How a two-helix minibinder meets the helical face of an efflux protein

The surface to be covered is a helical face of the target, an outer membrane efflux protein from Flavobacteriaceae; the sequence shown may be one domain of it. Arg123, Gln133 and Lys147 offer charge and polarity, while Leu137, Met140, Leu141 and Ile144 form a greasy stretch, with Tyr130 between the two characters. The binder lays two helices, helix 1 and helix 2, against this face. Which side chains suit it? Structures and binding changes alike are computer predictions, and no experiment has checked them.

Target sequence: MPTLSGYLNGGYLGFSNEFSFLDSDQNWSGFSSFGISLNLPIFSSGMRSAATQRARINLEKAKDALTETEQQLKLQIASAKSDYQFAIEDYENKKQNLNLAERIEKKNQIKFSEGIASSFELRQAQTQLYTAQQEFLQSMLDVINKKATLETVLNTINN

Starting binder sequence: SDEEMKEALEELKEDPEEEKEYLEEELEEADDDDDDEAEAIEAQIAMVEANIDKAEYLLELLQ

Predicted starting complex, target first:
């Protein structure tokens, strides 16, 4: 019993419905639309039961007809997009870190020339700057690589 | 965009090349007096050289 499925009004969320008729949420958006527009009179209870079984069999056939290649390609696209977006965010974060490290190093250079900062403090700021530079460059390489992967996956679709 | 990354790389290359020259001058002054400072400077030169090499590689990729 599919929670008829929907159905209906007061009970649906407190419970009740059973379905909207019965609508399975198994990626049936178009099917739900179609089911809503059909308003069949109930003249035979066997008729309603057979229609429900036929709908399940047709769903199983559609799932069986779905090709592994389409599923793999959808997953590749989603993964490549997510990886590319993350790489862009990481690049922007590393750019901000680099800008901060540059300002800190410049400030310590001035303090060192004035005799306020030790050579150890200046060297520590310089090492942090060089590390921030390395991380920024790596994040840029990551963006380039993830963009190339996304373009390859997208060209597979178009070809 | 590739153009934004090229501009950032060009700005970045000026700083490490100047820092390498400065560090090499410091190393010459330090070699006679302090082995620990010379090691620290050599480590910093290695870091700066690696950053320069990576920036040049990235510029070639963005052609």

The starting binder is the first reference. Each candidate carries its mutations on the current reference, and replaces it only if predicted to bind better.

1. Problem: Candidate one combines N51E, in the middle of helix 2, with L61V, near that helix's end. How does the pair fare? Solution: Predicted affinity is much lower, and the reference stays. The binder's Asn51 hydrogen-bonds to the backbone of target Tyr130 and to Gln133. Glu51 still lies against Gln133, Gln134 and Leu137 but makes neither hydrogen bond. Val61 gains contact with Ile144, where Leu61 only grazes Leu141. The lost hydrogen bonds probably matter, though the pair is not separated.

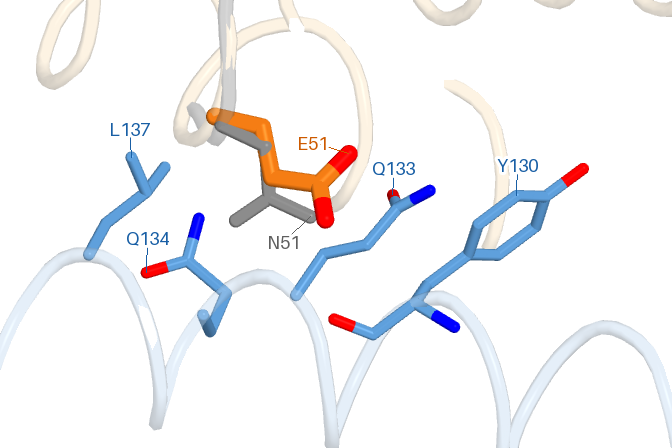
Binder mutation N51E, old side chain gray and new one orange, with target Tyr130, Gln133, Gln134 and Leu137 in blue. The close-ups each come from a single predicted structure, whose polar contacts are dashed; the text counts only contacts that most of the models share.

2. Problem: Now both mutations fall on helix 1: L9E and L23F. One swaps a greasy side chain for an acid, the other for an aromatic ring. What follows? Solution: The candidate is a far poorer predicted binder, so the reference is kept. Leu9 rests against target Met140 and Leu23 against Tyr130. The model places the new side chains too uncertainly for their contacts to be read. A charged Glu9 is likely a poor match for nonpolar Met140, but the share of each mutation is unknown.

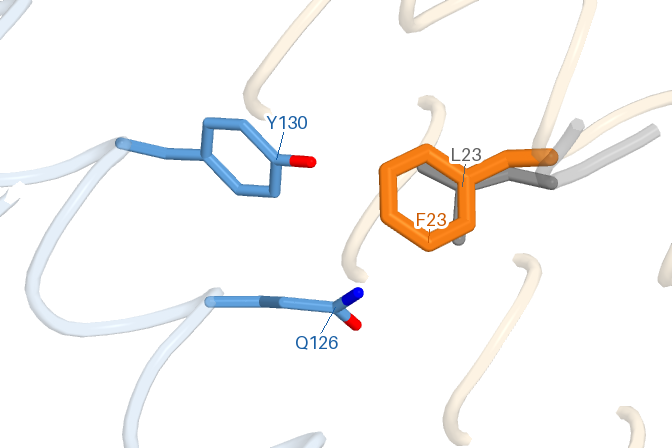
Binder mutation L23F beside target Gln126 and Tyr130.

3. Problem: Take E19V on helix 1 together with N51R on helix 2. Can a greasy residue and a long basic one serve at these places? Solution: Together they are predicted to weaken binding greatly, and the reference is unchanged. Val19 keeps contact with target Tyr130 but loses Glu19's hydrogen bond to it, along with an unfavorable closeness to Glu105. Arg51 keeps a hydrogen bond to Gln133, yet not the one to the backbone of Tyr130. That second loss, shared with N51E, is a plausible cause.

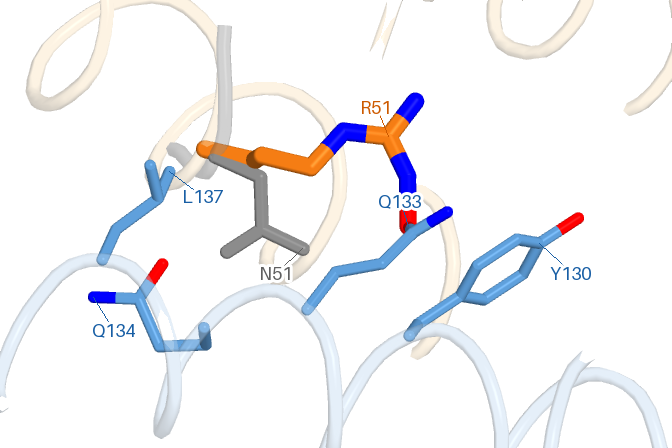
Binder mutation N51R with target Tyr130, Gln133, Gln134 and Leu137.

4. Problem: M5F sits near the start of helix 1, K54M in the second half of helix 2. What does this candidate do? Solution: It outperforms the reference in silico and becomes the new reference. Phe5 keeps Met5's contacts with target Tyr91, Met140 and Val143 and adds Ile144. Met54 gives up Lys54's hydrogen bond to Gln138, keeps Leu137 and reaches Leu141. Asp2 loses its salt bridge with Lys147. More nonpolar contact may outweigh these polar losses, but the credit cannot be divided.

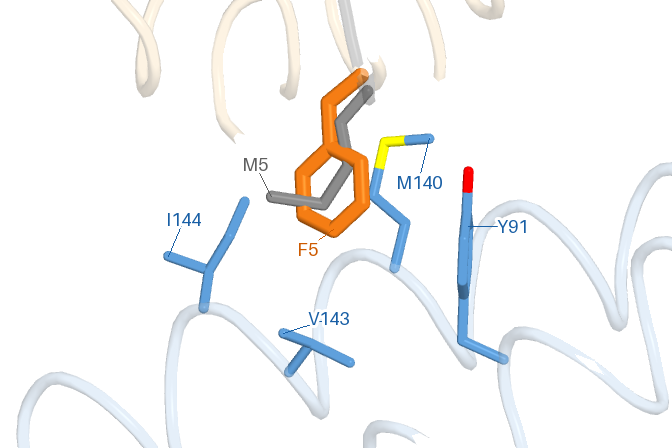
Binder mutation M5F with target Tyr91, Met140, Val143 and Ile144.

5. Problem: On helix 1, L12F enlarges one side chain while L23A trims another. Where does the balance fall? Solution: Predicted affinity is about the same, and the reference remains. Phe12 holds on to target Phe136 and Leu137 and adds Leu98 and Gln133. Ala23 loses Leu23's contact with Tyr130, and Glu19 trades its hydrogen bond to Tyr130 for one to Gln133. Contact gained by the larger ring perhaps offsets contact lost by the smaller Ala.

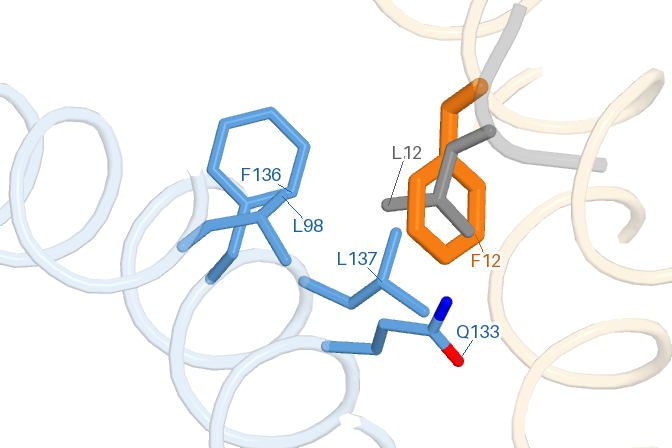
Binder mutation L12F with target Leu98, Gln133, Phe136 and Leu137.

6. Problem: D2A removes a charge at the start of helix 1, and L61N brings a polar group near the end of helix 2. Does the reference yield? Solution: It does not; the pair is computed to be unfavorable. Asp2 only grazes target Lys147 and Leu61 only grazes Leu141, and neither replacement keeps a lasting contact. Polar Asn61 may suit the nonpolar surroundings of Leu141 less well, but such small contact changes do not settle the cause.

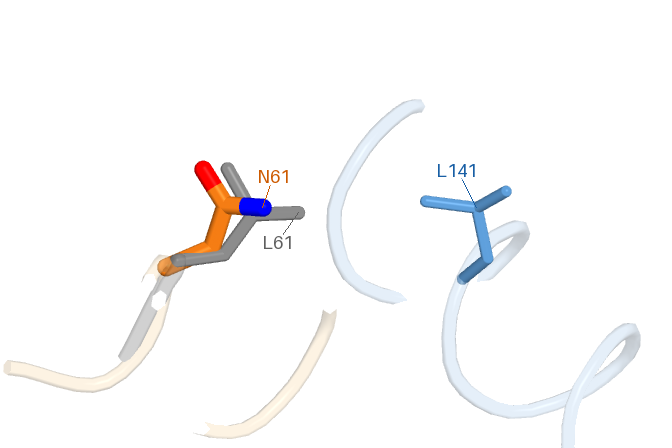
Binder mutation L61N near target Leu141.

7. Problem: Neighbors on helix 1 change together: Y22R and L23E. Can charge replace an aromatic ring and a greasy chain here? Solution: Yes, at no predicted gain or cost, so the reference stays. Tyr22 has no lasting contact, and Arg22 merely brushes target Glu105, Gln109, Gln126 and Tyr130. Glu23 gives up Leu23's packing against Tyr130 for a hydrogen bond to it and a salt bridge with Arg123. Glu19 loses its own hydrogen bond to Tyr130. Opposite charges at Glu23 and Arg123 may make up for the lost greasy contact.

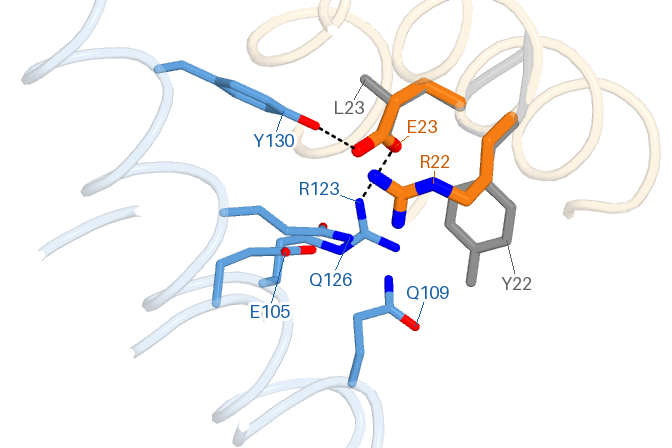
Binder mutations Y22R and L23E with target Glu105, Gln109, Arg123, Gln126 and Tyr130.

8. Problem: Two acidic places on helix 1 are altered: D15E lengthens the side chain, and E19Q removes a charge. Which way does the prediction move? Solution: The candidate is a better predicted binder and becomes the reference. Glu15 remains close to target Glu102, like charge facing like. Gln19 still rests against Tyr130, swaps the hydrogen bond there for one to Gln133, and no longer sets a negative charge near Glu105. Relief of that repulsion is a reasonable explanation, though D15E is not tested apart.

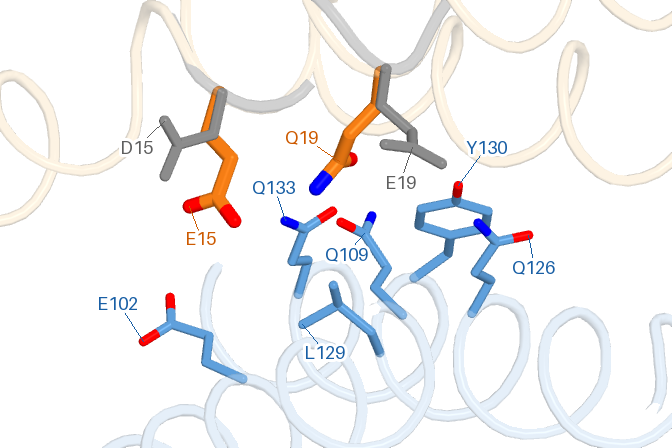
Binder mutations D15E and E19Q with target Glu102, Gln109, Gln126, Leu129, Tyr130 and Gln133.

9. Problem: Two tyrosines are replaced, by Y22A on helix 1 and Y57D on helix 2. Are their rings needed? Solution: Apparently not: predicted affinity hardly moves, and the reference holds. Tyr22 just touches target Gln126 and Tyr57 just touches Leu141; Ala22 and Asp57 keep neither contact. Met54 additionally meets Gln138. With so little contact to lose, a flat result is unsurprising.

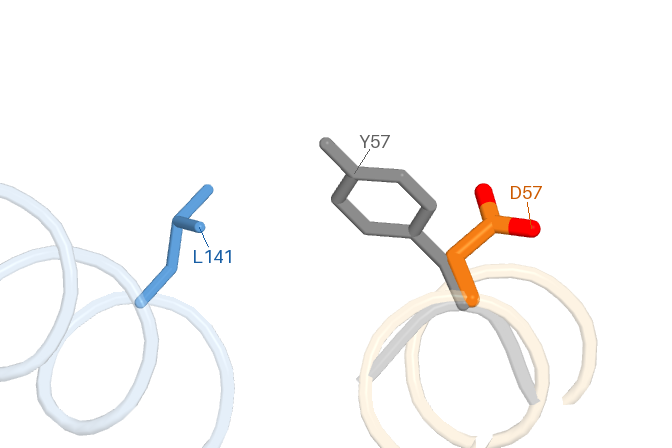
Binder mutation Y57D near target Leu141.

10. Problem: On helix 2, N51M and L58M both introduce flexible, nonpolar Met. Is that a fair exchange? Solution: Predicted affinity is far lower, and the reference stands. Met51 lies against target Tyr130, Gln133, Gln134 and Leu137 but cannot replace Asn51's hydrogen bonds to the backbone of Tyr130 and to Gln133. Met58 retains Leu58's contacts with Leu137, Met140 and Leu141. The missing polar bonds at position 51 are therefore the likelier problem, though L58M is not cleared.

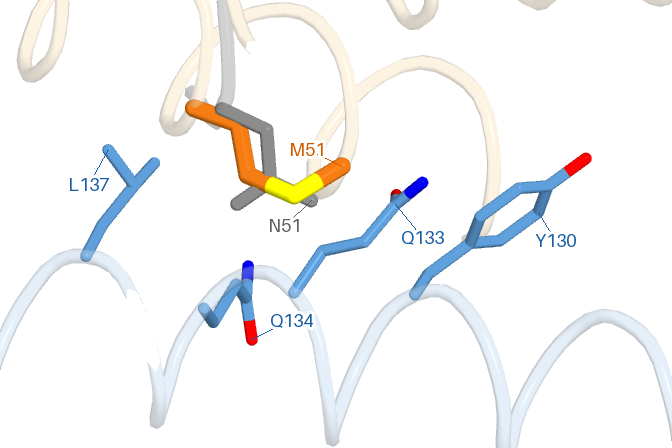
Binder mutation N51M with target Tyr130, Gln133, Gln134 and Leu137.

11. Problem: D2P and Y22H change the start of helix 1 and a place farther along it. Does either end of this pair matter? Solution: The prediction shows no real difference, so the reference is retained. Asp2 grazes target Lys147 and Tyr22 grazes Gln126; Pro2 and His22 hold no lasting contact. Both original side chains probably touch the target too lightly to count for much.

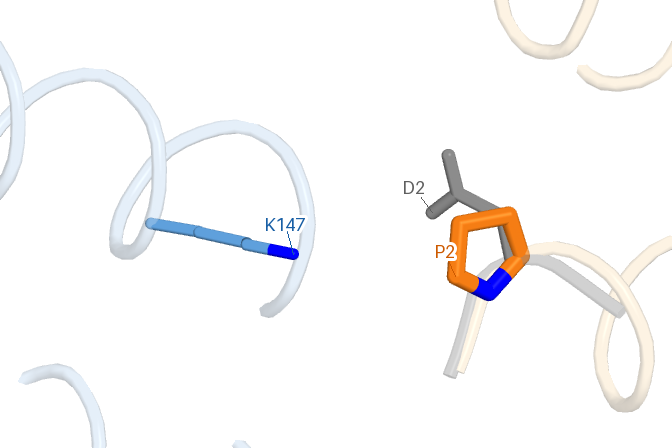
Binder mutation D2P near target Lys147.

12. Problem: At the start of helix 2, E37D shortens an acid; farther along, A55I enlarges a small nonpolar residue. What is the net effect? Solution: The pair is predicted to strengthen binding, and it forms the new reference. Asp37 only brushes target Arg123, where Glu37 has a salt bridge. Ile55 packs against Leu137, which Ala55 hardly reaches. Leu12 loses contact with Gln133. The added greasy contact at Ile55 is the likelier benefit, but the mutations arrive together.

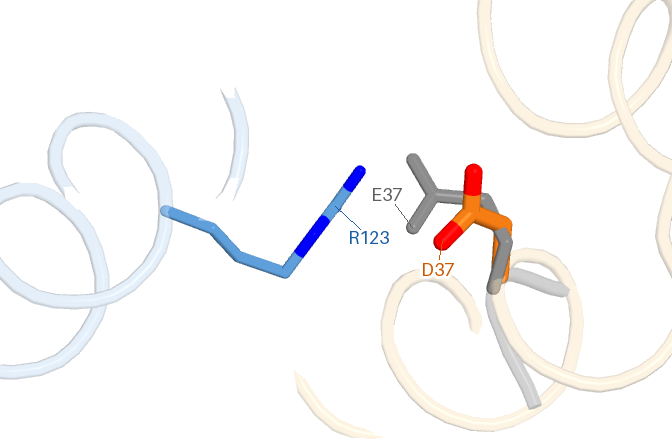
Binder mutation E37D with target Arg123.

13. Problem: D37Q removes the charge at position 37, and L62I reshapes a greasy residue at the end of helix 2. Does the candidate pull ahead? Solution: It comes out level, and the reference is not replaced. Gln37, like Asp37, barely meets target Arg123. Ile62 rests against Ile144 just as Leu62 does. Similar contacts before and after fit the lack of change.

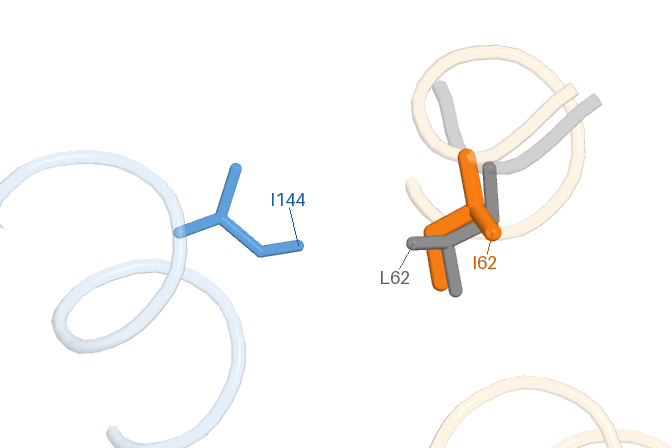
Binder mutation L62I with target Ile144.

14. Problem: D37E lengthens the acid at the start of helix 2, while A40M adds bulk close by. Do they help near Arg123? Solution: Predicted affinity stays about where it was, as does the reference. Glu37 forms a salt bridge with target Arg123, and Met40 packs on the same residue, which Ala40 only grazes. The contacts look richer, yet nothing in them explains why no gain appears.

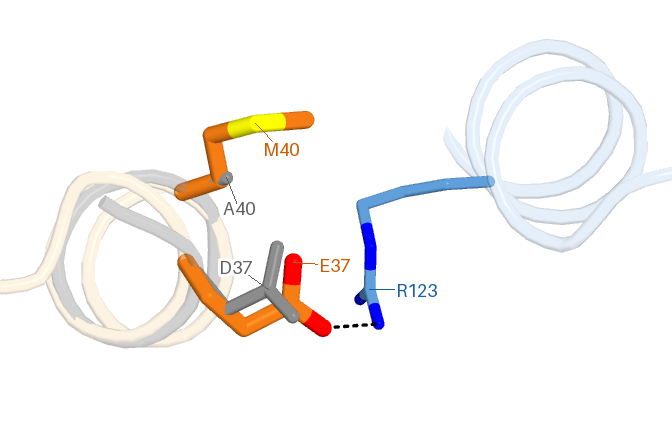
Binder mutations D37E and A40M with target Arg123.

15. Problem: Helix 2 receives V48W, a large aromatic, and M54K, a basic chain. Is broader reach worth having? Solution: The candidate underperforms in silico, and the reference remains. Trp48 keeps target Tyr130 and adds Gln126 and Leu129. Lys54 gains a hydrogen bond to Gln138 but loses Leu141. Elsewhere, Gln19 and Leu23 both lose contact with Tyr130. Trp's size may disturb these neighbors, although M54K could also contribute.

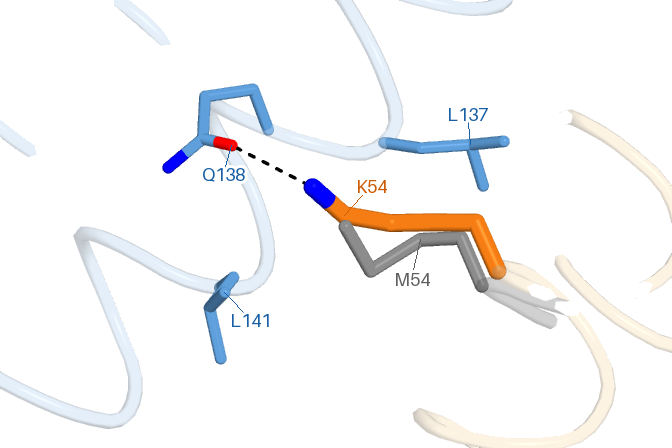
Binder mutation M54K with target Leu137, Gln138 and Leu141.

16. Problem: F5M replaces a ring with a flexible chain on helix 1, and A38E adds an acid near the start of helix 2. Does the ring earn its place? Solution: No clear change is predicted, and the reference keeps Phe5. Met5 retains target Tyr91, Met140 and Val143 but loses Ile144, while Asp2 regains its salt bridge with Lys147. Position 38 makes no lasting contact either way. The regained charge pairing may balance the lost nonpolar contact.

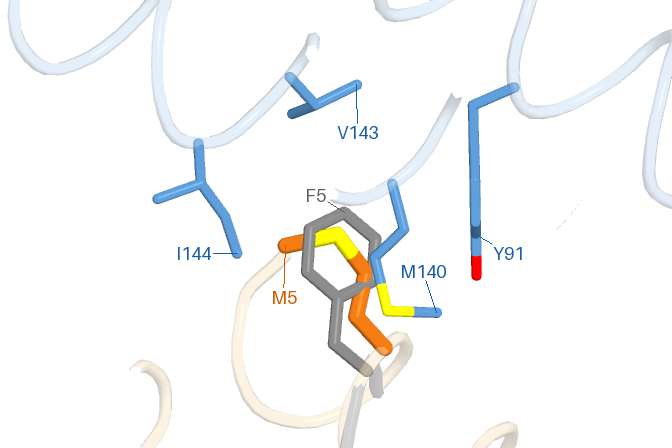
Binder mutation F5M with target Tyr91, Met140, Val143 and Ile144.

17. Problem: On helix 1, E15Q neutralizes an acid and Y22L swaps a ring for a greasy chain. Is the neutral side chain preferable? Solution: The candidate is neither a better nor a poorer predicted binder, so the reference persists. Glu15 sits near like-charged target Glu102; Gln15 instead hydrogen-bonds to Glu102 and Gln133. Leu22 loses Tyr22's faint touch on Gln126. The contacts seem improved at position 15, and they do not show why the prediction stays flat.

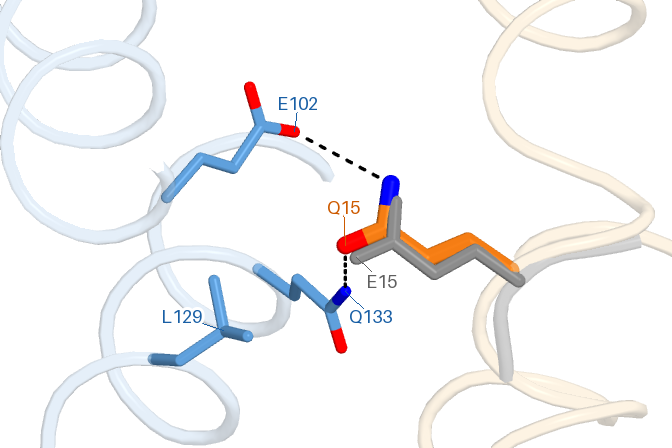
Binder mutation E15Q with target Glu102, Leu129 and Gln133.

18. Problem: D2I puts a greasy residue at the start of helix 1, and M47L exchanges one nonpolar side chain for another in helix 2. Can the interface absorb both? Solution: It can, with predicted affinity essentially unchanged and the reference kept. Ile2 loses Asp2's faint touch on target Lys147. Leu47 stays against Tyr130 but drops Thr127 and Thr131. Meanwhile Leu12 meets Gln133, and Asn51 hydrogen-bonds to the backbone of Gln134. These new contacts perhaps compensate.

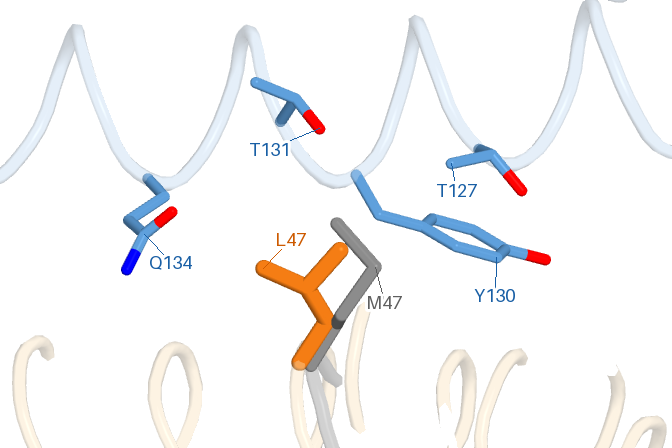
Binder mutation M47L with target Thr127, Tyr130, Thr131 and Gln134.

The overall best is thus the reference formed by E37D and A55I on top of M5F, K54M, D15E and E19Q. Its predicted affinity is far higher than that of the starting binder.

Final binder sequence: SDEEFKEALEELKEEPEEQKEYLEEELEEADDDDDDDAEAIEAQIAMVEANIDMIEYLLELLQ

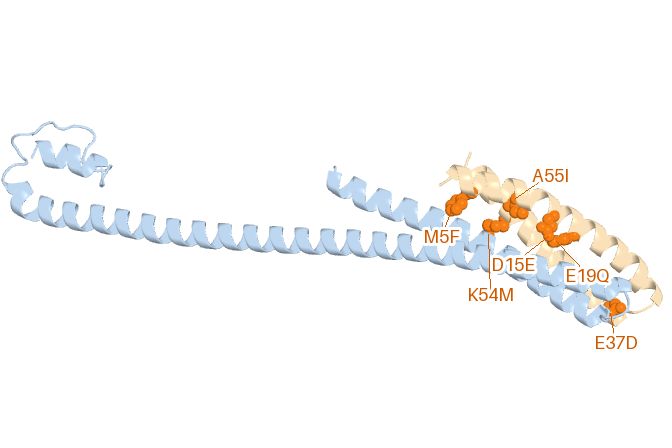
The whole final complex, target pale blue and binder pale orange, with side chains that differ from the start shown as orange spheres.

What, then, does this target want? The predictions favor a polar anchor at position 51: Asn hydrogen-bonds to the backbone of Tyr130 and to Gln133, and every candidate replacing it, with Glu, Arg or Met, falls far behind, though always with a second mutation. Around Leu137, Met140, Leu141 and Ile144, they favor nonpolar side chains at positions 5, 9, 54, 55, 58 and 62. Phe or Met serves at 5, and Leu or Ile at 62. Ile55 and Met54 appear only in pairs, so their separate worth is uncertain.

Beside Tyr130 and Gln133, neutral Gln19 looks preferable to Glu19, again with the doubt of a paired change. Position 23 tolerates Ala or Glu in the pairs tried, and position 47 accepts Leu. Near Arg123, position 37 takes Asp, Glu or Gln without clear preference. Positions 2 and 22 offer little leverage.

What is best avoided? The predictions speak against losing Asn51, and more tentatively against an acid at position 9, Trp at 48 and Asn at 61. They also warn that a richer set of contacts does not guarantee a stronger predicted binder.